An arginine on an exposed strand marks the site studied here, on a cupin domain-containing protein from Oscillospiraceae. The binder is an antibody Fv, with residues numbered sequentially along its heavy and light chains. All structures and outcomes described are computational predictions, untested in the laboratory.

Target sequence: MTLMCIPVGGDIGVEIHPDTDQCIRVEAGRAIVRMGACKDKLEHCHQLAAGDTVFVPCGTWHNICNVGSSPLKLSSIYVPPHHPRGTIHRTKAEAERAEH

Starting design: VH: EVQLVESGGGLVQPGGSLRLSCEASEIPEDIKQMNWVRQAPGKGLEWVSIITPSGHTYYADSVKGRFTISRDNSKNTMYLQMNSLRAEDTAVYYCARNSPFSPFAFWGQGTLVTVSS VL: QSVLTQPPSVSAAPGQKVTISCSGSSSNIGHHSVSWYQQLPGTAPKLLIYDNKKKPSGIPDRFSGSKSGTSATLGITGLQTGDEADYYCGTDDRRTPGEVFGGGTKLTVL

Predicted structure:
């Protein structure tokens, strides 16, 4: 589990995780999450507020923008997507890493 | 220092359209998140719309489907296309820019839109 | 009405102290930062306080902000006649797109 703080007016920048799914929860603030198959075309747009969660599949280009008037606080869990059927994984919250 | 100048306001009949502009007349090159905020005569502030540097948009429920915010980064200009105007859209319209850490850090002078028969 | 409640008006003499309240709920102030805006007569709003208590460059020390629970307070000490203005609180709200503002408080300096 990773913790992030995005200042008002900020974003994380366009990124991709080729081999990992990502579950992102808004702990505080308001975000726009954009996703797409191409780095230059993030056509799917989702607005999130505190308590909301979005799933970003592996291999998906995405960005997260703070569009609120508060610092945006996010928690994220990275889940390996390529497990054989019947593999047991304990999805655990990872140790918090404060940033910003 | 950033200065924001709105234009395009005026008198229009219900059902009509107007296009507002917000121009940053001073450097810097930084084209941050931009907002439209309106204030009906004698009333408080109402948020209308935001556009991000990459052009993604969000709208208040009261204007969604009727208003379209856009930007031309090469001209440091933001626009608000207002269609299907109603009497309750009568207001001074401000553009306002977010800055790092600071919401609505800079405001324009506003432009008056009057929707009346 | 507004989801954020402010008194419609407050007044005090020059040199005195005044506070302006902003009452909300867990869906807004309770989970989000509060900002304050000053609107002098005939002018655009100006950011006065952000992130509950932080001040942009150029805002005098006599302006202060605080937040407790679902309420926020703007404090002004050493009142001057130039402080006569409308004051708005603003914050995010989980259920409302964009910023929500209080109804405004008219400060009169007598």
């Amino acid at each position: 589990m990773t913790l992030m703080c995005i200042p008002v007016g900020g974003d994380i920048g366009v990124e991709i995780h080729p081999d990992t799914d990502q579950c992102i929860r808004v702990e505080a603030g308001r975000a726009i999450v954009r996703m797409g198959a191409c780095k230059d075309k993030l056509e799917h747009c989702h607005q999130l507020a505190a308590g909301d969660t979005v799933f970003v599949p592996c291999g998906t280009w995405h960005n997260i923008c703070n569009v609120g008037s508060s610092p945006l606080k996010l928690s994220s869990i990275y889940v390996p997507p390529h497990h054989p059927r019947g593999t047991i994984h304990r999805t655990k919250a990872e140790a918090e890493r404060a940033e910003h | 220092e950033v200065q924001l100048v709105e234009s395009g306001g005026g008198l229009v009949q219900p059902g009509g359209s107007l296009r507002l502009s917000c121009e940053a007349s001073e450097i810097p090159e930084d084209i941050k998140q931009m907002n439209w905020v309106r204030q009906a005569p004698g009333k408080g502030l109402e948020w209308v719309s935001i556009i991000t540097p990459s052009g993604h948009t969000y709208y208040a429920d009261s204007v969604k489907g009727r208003f379209t915010i856009s930007r031309d980064n090469s001209k440091n200009t933001m626009y608000l296309q207002m269609n299907s105007l109603r009497a309750e859209d009568t207001a001074v319209y401000y553009c306002a820019r977010n800055s790092p850490f600071s919401p609505f850090a800079f405001w324009g002078q506003g432009t008056l839109v009057t929707v009346s028969s | 009405q507004s989801v954020l409640t402010q008194p419609p008006s407050v007044s005090a003499a020059p040199g005195q102290k005044v506070t302006i309240s902003c009452s909300g709920s867990s869906s807004n102030i309770g989970h989000h930062s509060v900002s304050w805006y000053q609107q002098l007569p005939g002018t655009a709003p100006k950011l006065l306080i952000y992130d509950n208590k932080k001040k942009p460059s150029g805002i005098p020390d006599r302006f202060s902000g605080s937040k407790s629970g679902t309420s926020a307070t703007l404090g002004i000490t050493g009142l001057q006649t130039g402080d006569e203005a409308d004051y708005y609180c603003g914050t995010d709200d989980r259920r409302t797109p964009g910023e929500v503002f209080g109804g405004g408080t008219k400060l009169t300096v007598l």

That arginine, target R30, initially hydrogen-bonds to the backbone of light CDR-L3. Heavy CDR-H2 lies against the target's R34 and Q47, while CDR-H3 meets the loop around its V8. Each trial is compared with the parent sequence, meaning the best design so far.

The first trial combines light D92->N and R94->W. D92 rests against target G68 and hydrogen-bonds to the backbone of S69, while R94 touches target A50 and bonds to its backbone. Predicted binding is greatly reduced, and no reliable pose emerges. Removing two charges and adding a bulky ring may disrupt this polar loop, though neither substitution can be blamed alone.

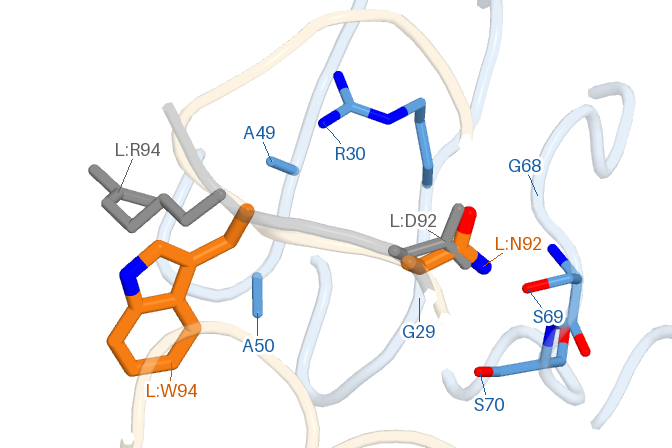
Light D92->N and R94->W overlaid on the earlier pose near target A50, G68 and S69, with old side chains gray, new ones orange and target residues blue. Each close-up shows one of several predicted models, with close polar atoms joined by dashes; the text goes by what most predictions agree on, which may be fewer bonds.

The second trial pairs heavy Q33->T with P103->G. Q33 lies against target G9 and hydrogen-bonds to the backbone of N66; P103 touches target V8 and S69. The pair sharply reduces predicted binding and leaves the complex without a dependable arrangement. Threonine may be too short to reach N66, and glycine may loosen CDR-H3.

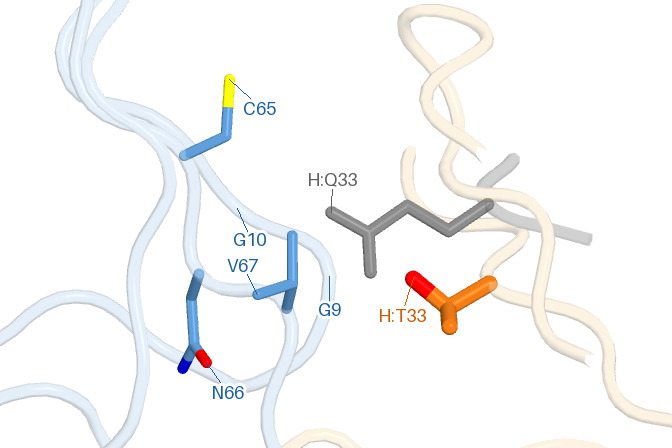
Heavy Q33->T beside target G9 and N66.

In the third trial, light H32->T replaces a contact with target G29, and light T91->S alters a residue that only grazes target S69. Predicted binding is improved, and both substitutions enter the parent sequence. T32 hydrogen-bonds to target S70, while S91 remains marginal. Light H31 gains contact with target A28 and A50, and light D92 adds a bond to S69. The smaller side chains may let both loops settle closer, but their contributions are not separated.

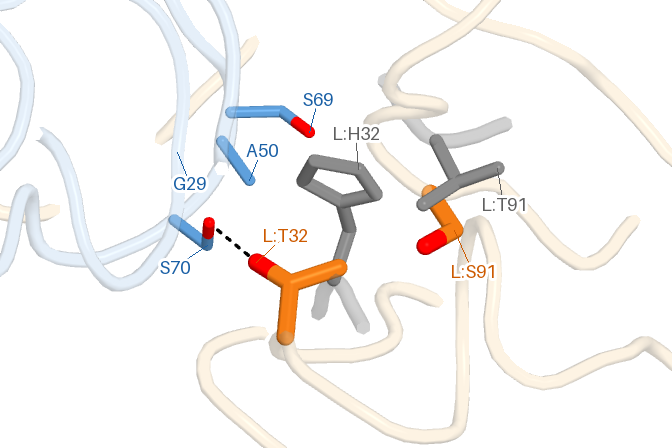
Light H32->T and T91->S near target G29, S69 and S70.

The fourth trial, light P97->I, concerns a proline that scarcely reaches target R30. This substitution improves predicted binding and is kept. The pose shifts, and I97 nestles against target I32, Q47 and V67, plausibly covering nonpolar surface that proline left open. Heavy T52 now meets target C65, and heavy P100 forms a backbone hydrogen bond with target V8. Heavy Y58 gives up packing against target R30 and Q47 and bonds to R34, which heavy S54 releases.

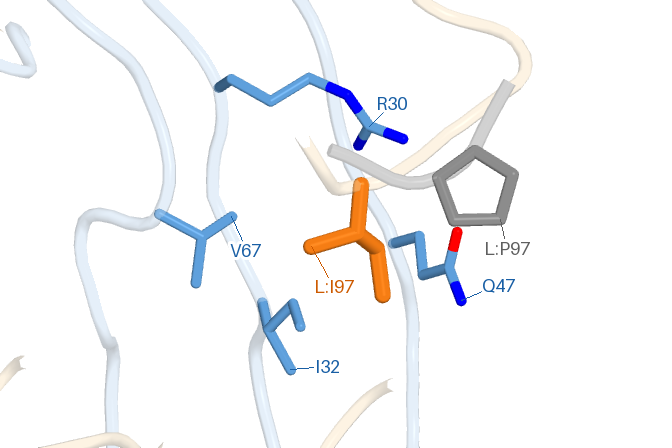
Light P97->I among target R30, I32, Q47 and V67, with the old binder overlaid on the new pose.

The fifth trial introduces heavy N98->R and light T96->K. N98 touches target V8, and the backbone of T96 bonds to target R30. Predicted binding is reduced. K96 preserves its backbone bond, and R98 extends to target G68, S69 and the backbone of V67, but light I97 loses V67. Crowding, or added positive charge near R30, could outweigh the new contacts.

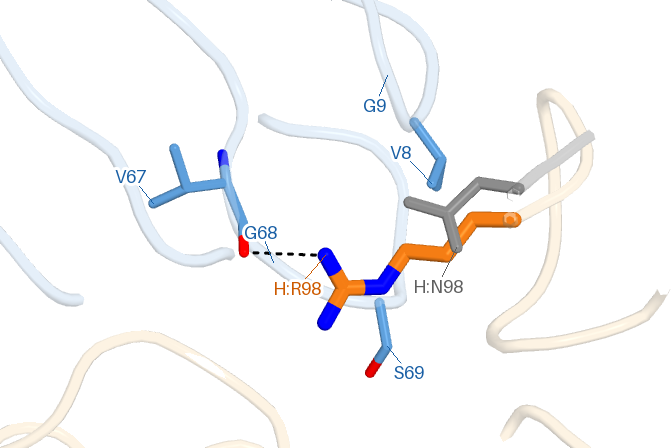
Heavy N98->R near target V8, V67, G68 and S69.

Heavy T52->I and P100->V make up the sixth trial. T52 sits against target C65, and P100 shares a backbone hydrogen bond with target V8. The result is a large reduction in predicted binding, with no convincing pose. Isoleucine may crowd C65, or losing proline may unsettle CDR-H3.

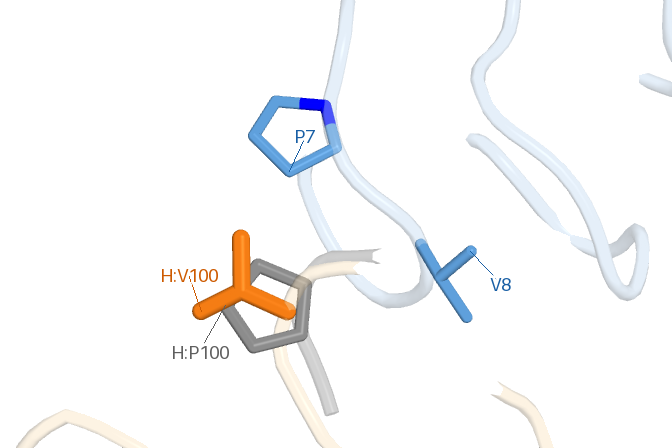
Heavy P100->V beside target P7 and V8.

The seventh trial changes that same V8-bonded proline alone, through heavy P100->E. Predicted binding is again greatly reduced, and the Fv cannot be placed reliably. Glutamate and valine both have the backbone atoms for this bond, so proline probably matters by holding them in position.

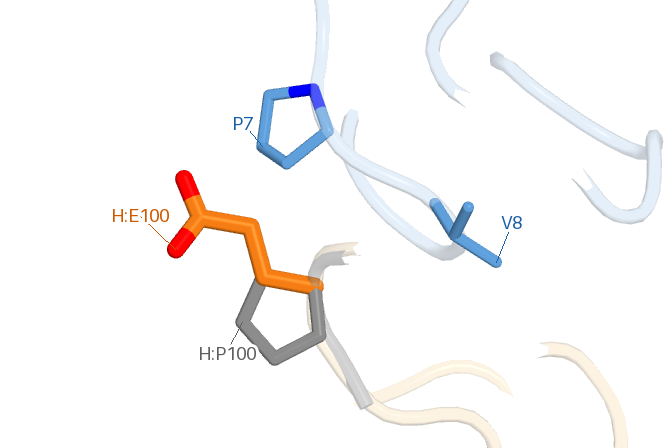
Heavy P100->E overlaid on the earlier pose near target P7 and V8.

In the eighth trial, heavy Y58->F accompanies heavy N98->T. Y58 lies against target I32 and hydrogen-bonds to R34, while N98 touches target V8. Together they reduce predicted binding severely. F58 contacts target I32 and C45 but lacks the hydroxyl for R34, and heavy T52 leaves C65. T98 still meets V8. The missing hydrogen bond is a plausible cause, although threonine may also alter the loop.

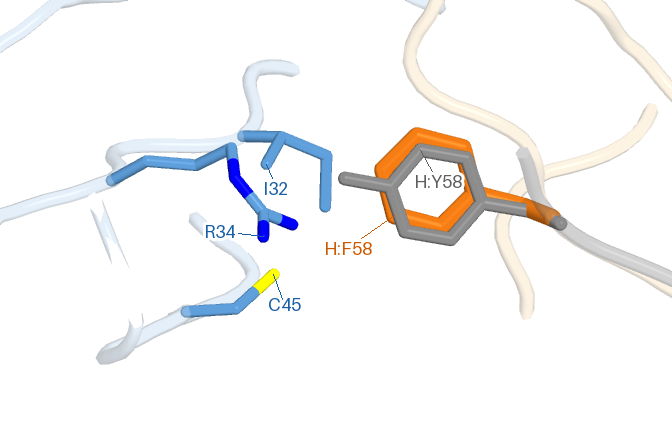
Heavy Y58->F near target I32, R34 and C45.

The ninth trial is heavy S102->P, at a residue that merely brushes target V8 and S69. Predicted binding is greatly reduced, and no stable pose is found. Such faint contacts do not explain the loss; proline may force an unsuitable bend in CDR-H3.

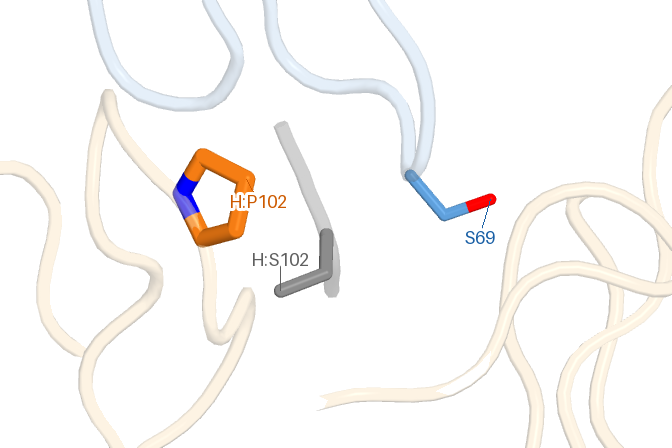
Heavy S102->P overlaid on the earlier pose beside target S69.

Heavy P103->F, the tenth trial, replaces a proline resting on target S69. A large reduction in predicted binding follows. F103 touches both G68 and S69 of the target and heavy P53 reaches G9, while heavy T52 loses C65. As with the earlier glycine, removing proline's constraint may cost the loop its shape.

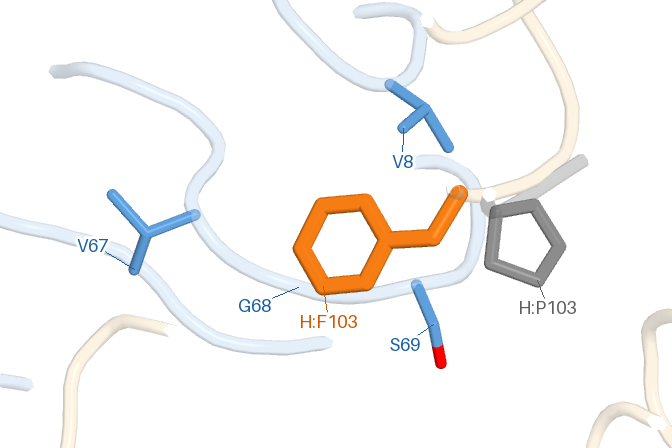
Heavy P103->F near target V8, V67, G68 and S69.

The eleventh trial, light S33->D, involves a serine at the fringe of target S69 and S70. Predicted binding is essentially unchanged, and the parent sequence stays. Aspartate is equally peripheral, so its charge apparently finds little to attract or repel.

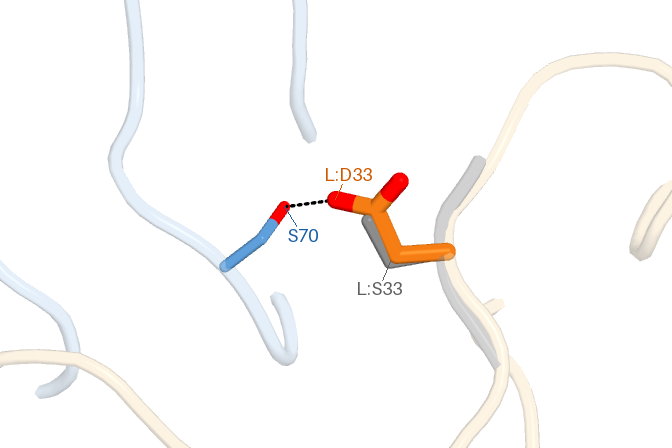
Light S33->D beside target S70, with the old binder overlaid on the new pose.

The twelfth trial is light R94->V. In the parent sequence, R94 forms a salt bridge with target D52, lies against A49 and bonds through its backbone to R30. Valine reduces predicted binding. It only skims target R30 and Q47, while heavy H56 loses its bond to target R34 and light I97 loses Q47. New bonds from heavy T52 and S54 to target D11 apparently cannot make up for a long, positive side chain.

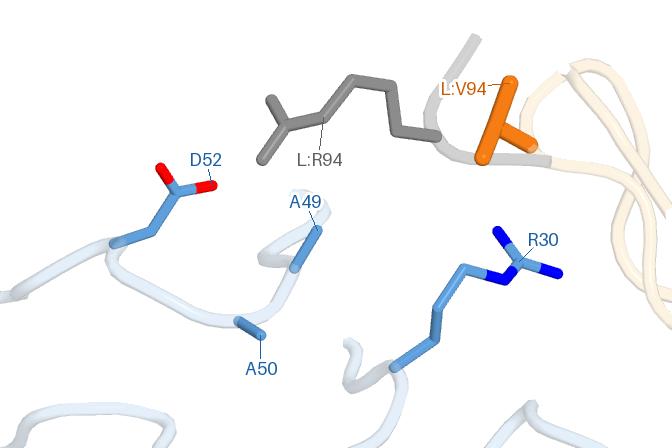
Light R94->V near target R30, A49 and D52.

The thirteenth trial combines heavy H56->M with light D92->E. H56 lies along target R34 and hydrogen-bonds to it; D92 touches target G68 and bonds to both the backbone and side chain of S69. Predicted binding is reduced. M56 turns to target I32 and C65, and the longer E92 trades the S69 side chain for S70. Heavy Y58 also loses its bond to target R34, and light D93 its bond to R30, suggesting that both arginines are less well held.

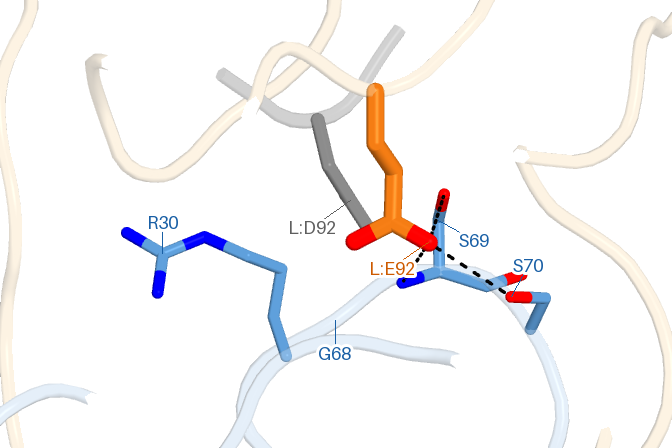
Light D92->E near target R30, G68, S69 and S70.

In the fourteenth trial, heavy N98->P is made alone, at the asparagine touching target V8. Predicted binding is improved, and proline joins the parent sequence. P98 keeps the V8 contact, and heavy P53 gains target G10. With so little change in contacts, the benefit may come from stiffening CDR-H3, which arginine and threonine would not do in the same way.

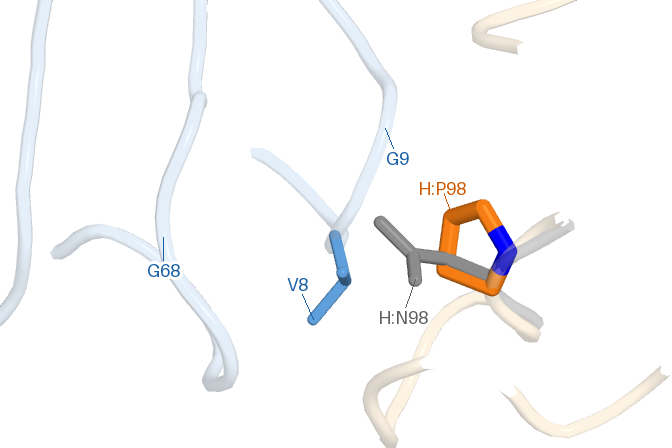
Heavy N98->P near target V8, G9 and G68.

The fifteenth trial pairs heavy Y58->M with light R95->G. Y58 contacts target I32 and bonds to R34, whereas R95 hardly meets target R30. Predicted binding is greatly reduced. M58 retains I32 but, like phenylalanine, loses the R34 bond. G95 makes no lasting contact, light R94 loses its bond to target R30, and light I97 leaves target I32 and Q47. Both the absent hydroxyl and a more flexible CDR-L3 could contribute.

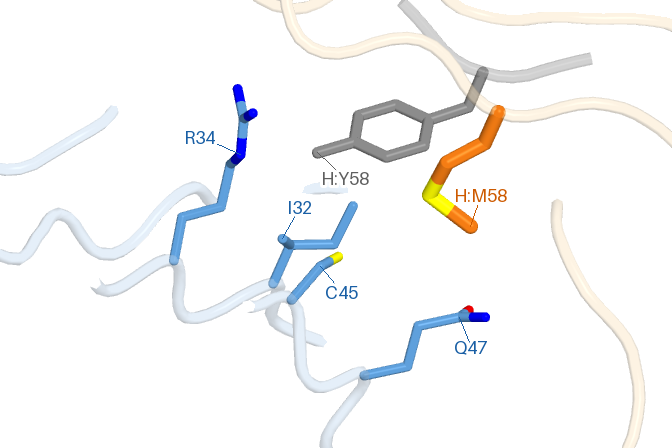
Heavy Y58->M near target I32, R34, C45 and Q47.

The best design overall comes from the fourteenth trial and carries light H32->T, T91->S and P97->I with heavy N98->P. Its modelled interface is confidently placed, and predicted binding is greatly improved over the start.

Final design: VH: EVQLVESGGGLVQPGGSLRLSCEASEIPEDIKQMNWVRQAPGKGLEWVSIITPSGHTYYADSVKGRFTISRDNSKNTMYLQMNSLRAEDTAVYYCARPSPFSPFAFWGQGTLVTVSS VL: QSVLTQPPSVSAAPGQKVTISCSGSSSNIGHTSVSWYQQLPGTAPKLLIYDNKKKPSGIPDRFSGSKSGTSATLGITGLQTGDEADYYCGSDDRRTIGEVFGGGTKLTVL

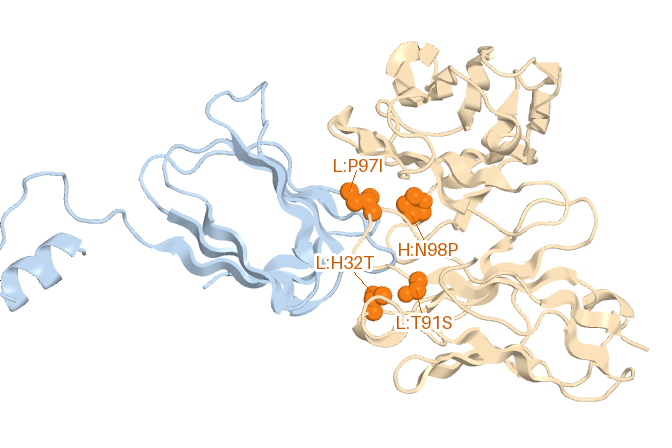
The final complex, with the target pale blue, the binder pale orange and side chains that differ from the start as orange spheres.

Against this target, the predictions favor a branched nonpolar residue at light 97 to cover target I32 and Q47, and arginine at light 94 to pair with target D52. They favor a CDR-L3 backbone that holds target R30, and prolines at heavy 98, 100 and 103 along target V8 and S69. Evidence from paired substitutions, which is less certain, supports small polar residues at light 32 and 91, aspartate at light 92 for target S69, glutamine at heavy 33 for target N66, and hydrogen-bonding rings at heavy 56 and 58 for target R34. The changes to avoid are removing those prolines, adding one at heavy 102, and exchanging the polar partners of R34 or D52 for purely nonpolar side chains.